Student: What is the target?

Tutor: A Bacillota protein with a CAAX prenyl protease 2/lysostaphin resistance protein A-like domain. Its site combines several helices with the C-terminal tail.

Student: The target sequence is: MGWFMAGLATGMAMMLLVHLVQRAGGWVTMGPGEGFGDGRGWASLAALVAVSALEEWFFRGLLFGWMLPRAGSLATLAATSLLFGLLHLGNRVNGLTVFNAVLAGAAFGAARLHTGGLGLAAGIHVGWNLMQWPLLGYPLYGAEERGFLRFPKLLTARPGGPPLLSGGRFGPEASLLDTAAFGLLLVWLLRRMEWL

The starting antibody Fv, numbered sequentially along each chain, is: VH: EVQLVESGGGLVQPGGSLRLSCAASGFTYTYYIDHWVRQAPGKGLEWVASINPNSLMISYADSVKGRFTISADTSKNTAYLQMNSLRAEDTAVYYCARKVYTGFFIDIPGFQYWGQGTLVTVSS VL: DIQMTQSPSSLSASVGDRVTITCRASQSIFDDLAWYQQKPGKAPKLLIYSNSNLYSGVPSRFSGSRSGTDFTLTISSLQPEDFATYYCQQHLSALRTFGQGTKVEIK

Predicted complex (target, then binder):
Amino acid sequence: MGWFMAGLATGMAMMLLVHLVQRAGGWVTMGPGEGFGDGRGWASLAALVAVSALEEWFFRGLLFGWMLPRAGSLATLAATSLLFGLLHLGNRVNGLTVFNAVLAGAAFGAARLHTGGLGLAAGIHVGWNLMQWPLLGYPLYGAEERGFLRFPKLLTARPGGPPLLSGGRFGPEASLLDTAAFGLLLVWLLRRMEWL
Amino acid sequence: EVQLVESGGGLVQPGGSLRLSCAASGFTYTYYIDHWVRQAPGKGLEWVASINPNSLMISYADSVKGRFTISADTSKNTAYLQMNSLRAEDTAVYYCARKVYTGFFIDIPGFQYWGQGTLVTVSS
Amino acid sequence: DIQMTQSPSSLSASVGDRVTITCRASQSIFDDLAWYQQKPGKAPKLLIYSNSNLYSGVPSRFSGSRSGTDFTLTISSLQPEDFATYYCQQHLSALRTFGQGTKVEIK
């Protein structure tokens, strides 16, 4: 439980920092929130948390746990990261979104290696998603563009700058700021556990 | 009480093998890295190998690569150093040392805990 | 491979003296240096990590400082229990390396 809460704070802080940079650069416009009176909105929020946690249970719990003693730490990290990135492919992705998904998978895998459990990885993943969507109202992997999900939002974030900086309609995961956030997290974790 | 205890040292002929053990007790930290550090008689400290039992990341000094194998059995709270093809220059007191992680945002990169050491003598 | 060169190899001092020990890295290691104390027949004991941070229970008379790749351990007022051998260790790399040691002897 302590690792999950540390991860939650870390993931939320990472996304908040990305938001503050977006604000300082003028690449996002904020508007009012919506959807808190809708039972479907609350159900969708619960589903987001559950899916994020189940994703980490599968990748960092089952797959990572099975593969680590059989293939070693480098191969396991590489394979789970690539698979995580590939399973986040949709019809509207580009090279940067794929790279960022692989990079996030690597950071979550490093968190799994660092602690020997899935709590830290799951916390970071859930915390980032909670700050991104229900708190700040950024797009999430283009889900609103595709019409799949509708969440309660405290605020609405509308990206308006260069797509490489803002992530555009896809959301922050299509931005270089996502690259920087998860790249720095990965480096920090690798240094902390003395991987080099 | 927190404790690391080495065992398995002794006298061995060149080309021989020994297996050292480092038994840990009293630790409440679940994330740590175990190290072996050796000290030849009258000489300084030389790092030998490390293992992270969670990640299974292993590192060796060049002087022992291919001859020594580090391993861990977390169910027994014990790290091992299998030493093969021993040479006279491997004669040393072998210490195990543990770096622990005491908090998520705190890192103390030094080796906080050490055993008393076990003597390995390689002589014909 | 990061080499650590300690000097002097030994020194003699009296109780109350200010003692300095130097450790030079073969390349930049930032502040990633630890100091250890070892008494005869005993395991090393961590004194300082990350150049200037005292480990728990270490007296404040010990301090560490850096100028470029040159690191200094200072004992401000030597006590009888400080006669020992001191080692630096770089911790930038997972492949840790120690200095050769400095023996501090009673004068």

What is the evidence?

Tutor: Every structure and binding outcome here is computed, not measured.

Student: Heavy-chain Met57 rests against the target's Trp195. How should Met57→Leu rank against the starting design?

Tutor: Above it in predicted binding, so it becomes the current lead. Leucine keeps the Trp195 contact, and heavy-chain Ser55 gains a backbone hydrogen bond to the target's Ser73. A shorter, less flexible hydrophobic side chain may help the loop settle.

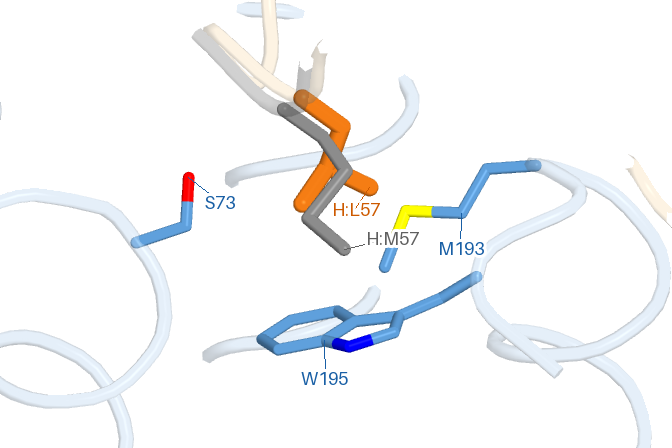
Heavy-chain Met57→Leu near target Ser73, Met193 and Trp195, with the old side chain gray, the new one orange and target residues blue. These views use one predicted model apiece and draw its polar contacts as dashes; the text goes by what most predictions agree on, which may be fewer bonds.

Student: Heavy-chain Tyr101 lies against the target's His114 and Arg192, hydrogen-bonding to the Arg192 backbone. Gly103's backbone bonds to that arginine, and Leu57 meets Trp195. True or false: heavy-chain Leu57→Trp/Tyr101→Arg/Gly103→Asn weakens binding.

Tutor: True, it is predicted to be far weaker, with no reliable placement on the target. An arginine beside Arg192 could be repelled, but the mutations' effects cannot be separated.

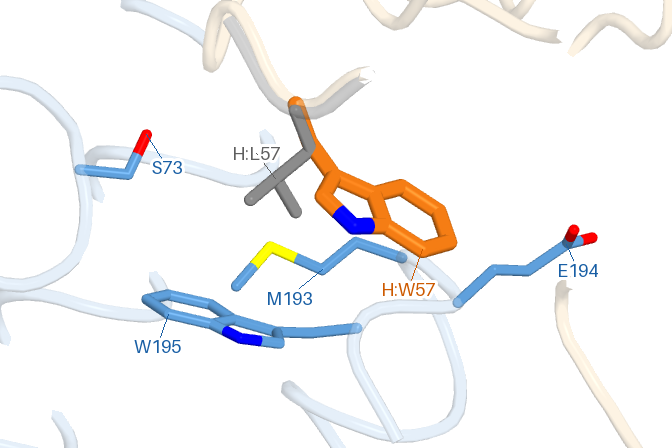
Heavy-chain Leu57→Trp, overlaid on the earlier pose, near target Met193, Glu194 and Trp195.

Student: Heavy-chain Phe105 only grazes the target's Thr10 and Arg192, while Leu57 sits against Trp195. Would heavy-chain Leu57→Ile/Phe105→Ile outcompete the current lead?

Tutor: No, it is predicted to lose. Ile57 touches Met193 as well as Trp195, and Ile105 brushes Trp188 and Arg192. However, heavy-chain Lys99 loses its salt bridge to the target's Glu194, which may outweigh the added packing.

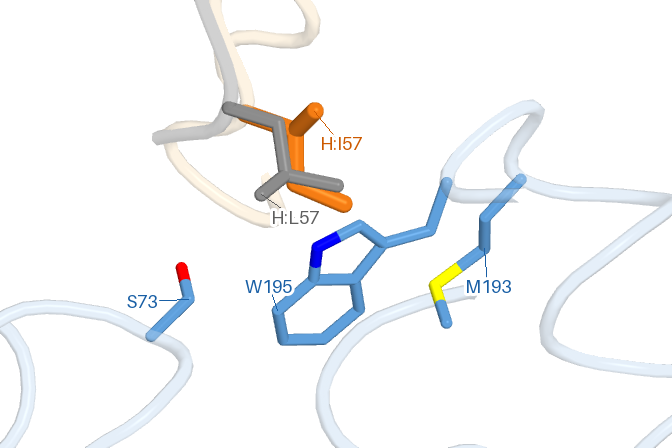
Heavy-chain Leu57→Ile near target Ser73, Met193 and Trp195.

Student: Is heavy-chain Tyr101→His alone, at the contact with the target's His114 and Arg192, tighter or looser?

Tutor: Much looser in the prediction, which finds no dependable binding mode. Histidine is aromatic but shorter, and probably cannot reproduce both tyrosine's packing and its hydrogen bond to the Arg192 backbone.

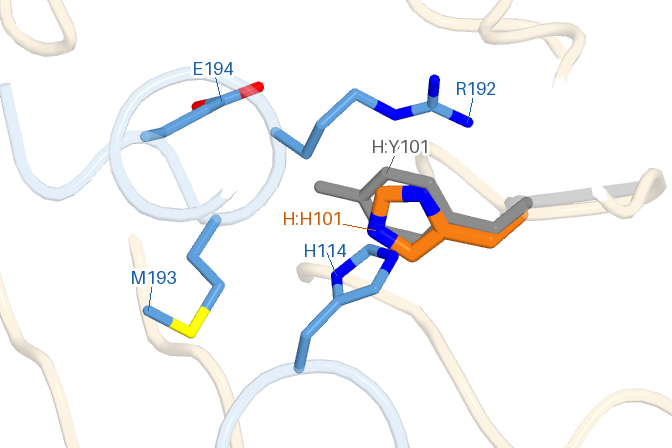
Heavy-chain Tyr101→His near target His114, Arg192 and Met193.

Student: Heavy-chain Asp107 just reaches the target's Arg192, and Leu57 contacts Trp195. Is heavy-chain Leu57→His/Asp107→Tyr a gain, loss or wash?

Tutor: A large predicted loss, leaving the complex uncertain. Histidine may be too polar for its spot by Trp195, or removing a negative charge near Arg192 may hurt.

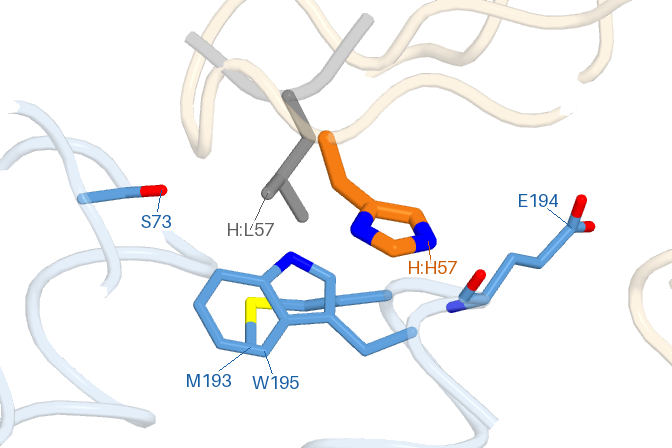
Heavy-chain Leu57→His near target Met193, Glu194 and Trp195.

Student: Heavy-chain Ile33, Leu56 and Leu57 touch the target's Glu194, Leu68 and Trp195, respectively. Any benefit from Ile33→Val/Leu56→Met/Leu57→Glu?

Tutor: None. It is a major predicted liability, with no trustworthy docked structure. Placing a charge against Trp195 seems the harshest change, though the other two may contribute.

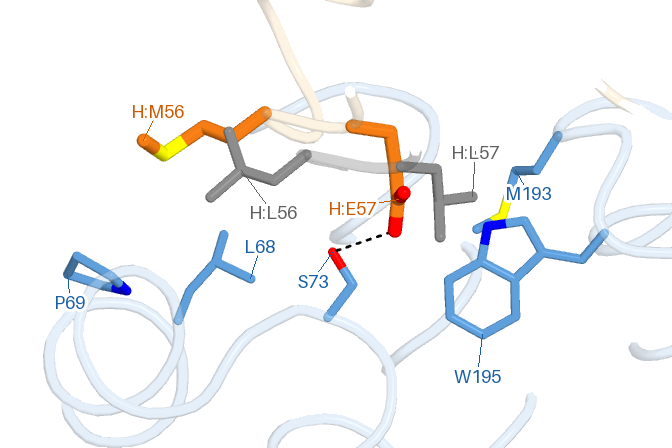
Heavy-chain Leu56→Met/Leu57→Glu near target Leu68, Pro69 and Trp195.

Student: Light-chain Ala94 sits against the target's Glu194. Where should Ala94→Lys rank?

Tutor: About level with the current lead in predicted binding, so it is not kept. Lysine only skims Glu194 and Trp195 and forms no salt bridge, while heavy-chain Ser55 loses its bond to Ser73. A nearby opposite charge does not guarantee pairing.

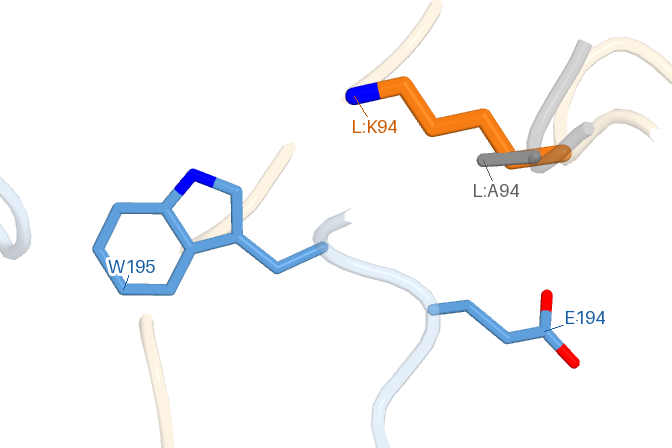
Light-chain Ala94→Lys near target Glu194 and Trp195.

Student: Heavy-chain Phe104 nestles among the target's Trp3, Ala6, Thr10, Leu120 and Trp188. Its backbone and Ile106's bond to Arg192, while light-chain Leu92's backbone bonds to Arg191. True or false: heavy-chain Phe104→Trp/Ile106→Gln with light-chain Leu92→Asp weakens binding.

Tutor: False; predicted binding barely shifts, and the current lead stays. The backbone bonds survive, as they need no particular side chain. Trp104 adds contact with Leu189 and a hydrogen bond to Thr10, and Asp92 forms a salt bridge with Arg191. Heavy-chain Tyr31, however, loses a hydrogen bond to the target's Thr115 backbone. That loss, or the cost of stripping water from the new polar groups, may cancel the additions.

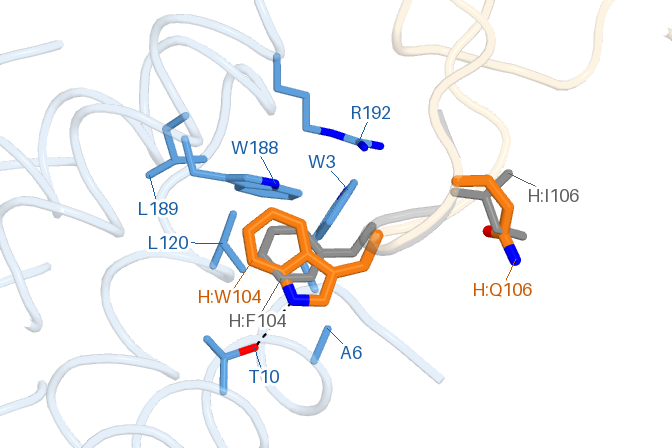
Heavy-chain Phe104→Trp/Ile106→Gln near target Trp3, Thr10, Trp188 and Arg192.

Student: Would heavy-chain Tyr101→Ile, replacing the ring against the target's His114 and Arg192, outcompete the current lead?

Tutor: No, it is expected to lose badly, and its position on the target is unresolved. Isoleucine has neither ring nor hydroxyl. Taken with the histidine mutant, this suggests the site needs tyrosine's combination of reach, flat surface and hydrogen bonding.

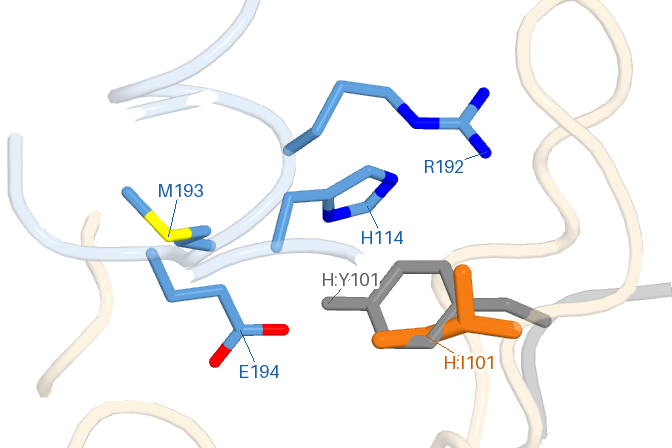
Heavy-chain Tyr101→Ile near target His114, Arg192 and Met193.

Student: Heavy-chain Asn52 scarcely contacts the target's Met193. Ser55 touches Leu113 and bonds through its backbone to Ser73. Is heavy-chain Asn52→His/Ser55→Ala tighter or looser?

Tutor: Tighter, by prediction, and both mutations join Leu57 in the current lead. His52 lies against His114 and Met193 and hydrogen-bonds to His114. Ala55 stays against Leu113 and now pairs with it backbone to backbone. Heavy-chain Asn54 gains bonds to the target's His114 and Thr115 backbones, although Tyr31 loses its own to Thr115. The loop probably fits this stretch more closely, but neither mutation can be credited alone.

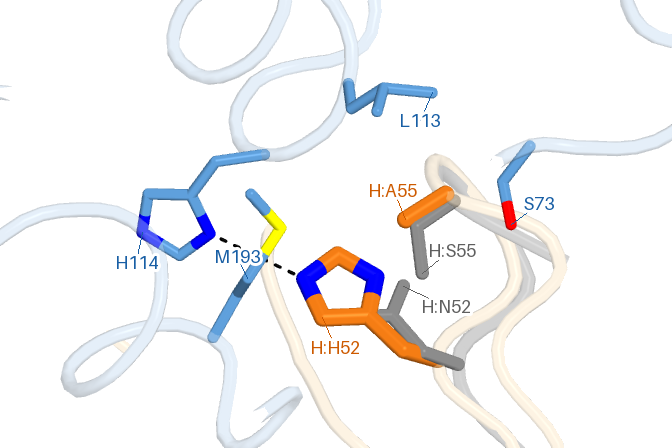
Heavy-chain Asn52→His/Ser55→Ala near target Ser73, Leu113, His114 and Met193.

Student: Heavy-chain Leu56 touches the target's Leu68, and Phe104 occupies the patch around Trp3, Leu120 and Trp188. Gain, loss or wash for heavy-chain Leu56→Tyr/Phe104→Trp?

Tutor: A predicted wash, so neither is kept. Tyr56 extends to Pro69 as well as Leu68, and Trp104 again reaches Leu189 and bonds to Thr10. Both positions seem to have room for larger side chains without needing them.

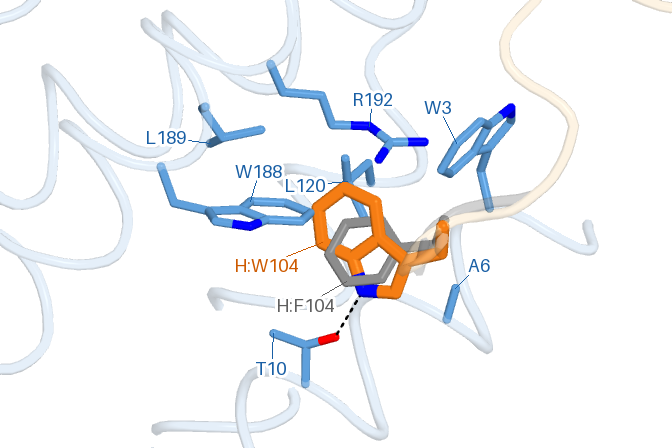
Heavy-chain Phe104→Trp near target Trp3, Thr10, Trp188 and Leu189.

Student: Heavy-chain Lys99 forms a salt bridge with the target's Glu194, and Leu56 meets Leu68. Any benefit from heavy-chain Leu56→Val/Lys99→Trp?

Tutor: None; predicted binding is far worse, and no convincing complex emerges. Tryptophan cannot make that salt bridge and may crowd the site, while valine may fall short of Leu68. I suspect the lost charge, though it is not tested alone.

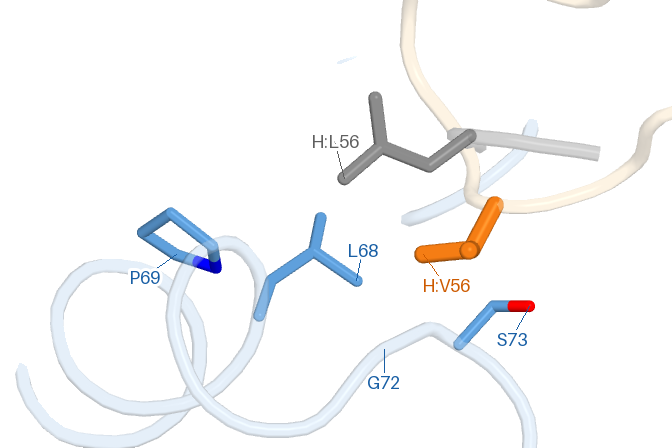
Heavy-chain Leu56→Val, overlaid on the earlier pose, near target Leu68, Pro69 and Ser73.

Student: Heavy-chain Tyr31 touches the target's Trp3 and Thr115 and hydrogen-bonds to Trp3, while Tyr101 holds His114 and Arg192. How should heavy-chain Tyr31→Gln/Tyr101→Pro rank?

Tutor: Far below the current lead in predicted binding, with its placement in doubt. Proline lacks tyrosine's reach and hydroxyl and could distort the loop. Since other replacements of Tyr101 suffice for such a drop, this says little about Gln31.

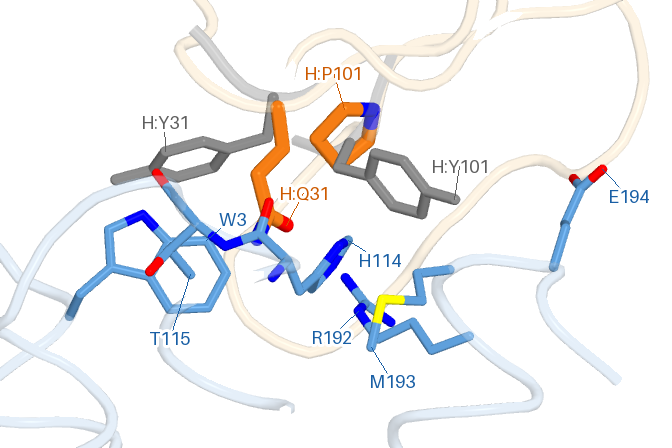
Heavy-chain Tyr31→Gln/Tyr101→Pro, overlaid on the earlier pose, near target Trp3, His114, Thr115 and Arg192.

Student: Heavy-chain Tyr31 still contacts the target's Trp3 and Thr115, and Phe105 grazes Thr10 and Arg192. Light-chain Ala94 now only brushes Glu194. True or false: heavy-chain Tyr31→Val/Phe105→Tyr with light-chain Ala94→Pro weakens binding.

Tutor: False, it is predicted to bind more strongly and becomes the current lead. Val31 gives up the hydrogen bond but fits against Trp3, His114 and Thr115. Tyr105 bonds to Thr10 and to the backbones of Ala6 and Thr10, presumably through its added hydroxyl. Pro94 lies against Glu194 and Leu196. Heavy-chain Phe104 also gains contact with Leu189, and Asp107 closes on Arg192. Any of the three mutations could drive the gain.

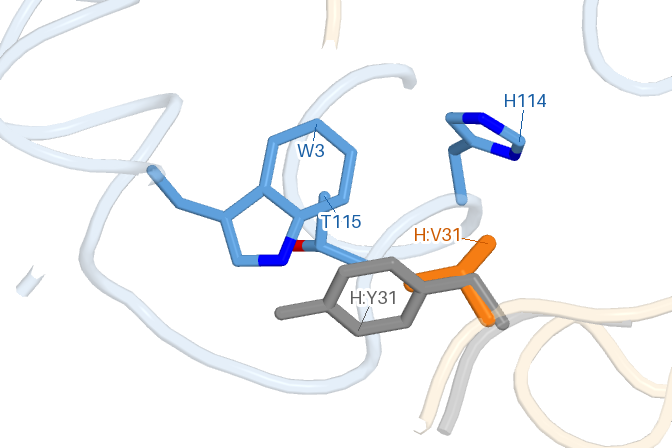
Heavy-chain Tyr31→Val near target Trp3, His114 and Thr115.

Student: Which design is best overall?

Tutor: That one, carrying heavy-chain Tyr31→Val/Asn52→His/Ser55→Ala/Met57→Leu/Phe105→Tyr and light-chain Ala94→Pro. Its interface is confidently modelled, and its predicted binding far exceeds the starting design's.

Its sequence is: VH: EVQLVESGGGLVQPGGSLRLSCAASGFTYTVYIDHWVRQAPGKGLEWVASIHPNALLISYADSVKGRFTISADTSKNTAYLQMNSLRAEDTAVYYCARKVYTGFYIDIPGFQYWGQGTLVTVSS VL: DIQMTQSPSSLSASVGDRVTITCRASQSIFDDLAWYQQKPGKAPKLLIYSNSNLYSGVPSRFSGSRSGTDFTLTISSLQPEDFATYYCQQHLSPLRTFGQGTKVEIK

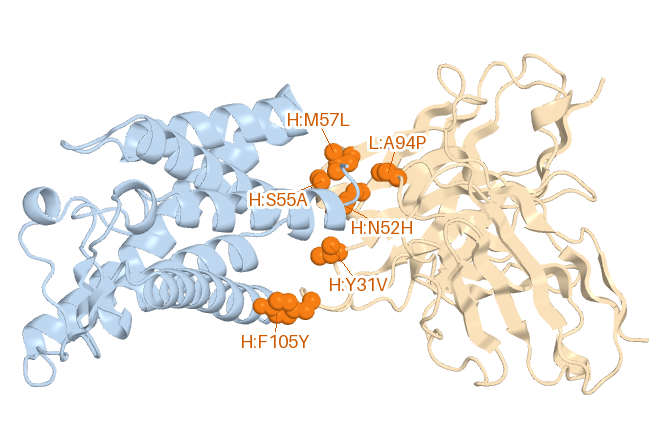
The final complex, with the target pale blue, the binder pale orange and side chains that differ from the start as orange spheres.

Student: So what does this target want from a binder?

Tutor: The predictions favor a grip around its Arg192 and Glu194. Heavy-chain Tyr101 and the backbones of Gly103, Phe104 and Ile106 hold Arg192, while heavy-chain Lys99 and light-chain Arg96 supply positive partners for Glu194.

Around that core, they favor an aromatic at heavy-chain 104 for the Trp3 and Trp188 patch, and leucine at heavy-chain 57 against Trp195. Heavy-chain His52 and Ala55 are favored as a pair along the target's Leu113 and His114. So is the combination of compact heavy-chain Val31, hydrogen-bonding Tyr105 and light-chain Pro94.

They argue most clearly against replacing heavy-chain Tyr101. With less certainty, because those mutations come in groups, they discourage removing Lys99 or putting bulky, polar or charged residues at heavy-chain 57. Extra bulk or charge at the edges brings no predicted gain in these mutants, even when it adds contacts.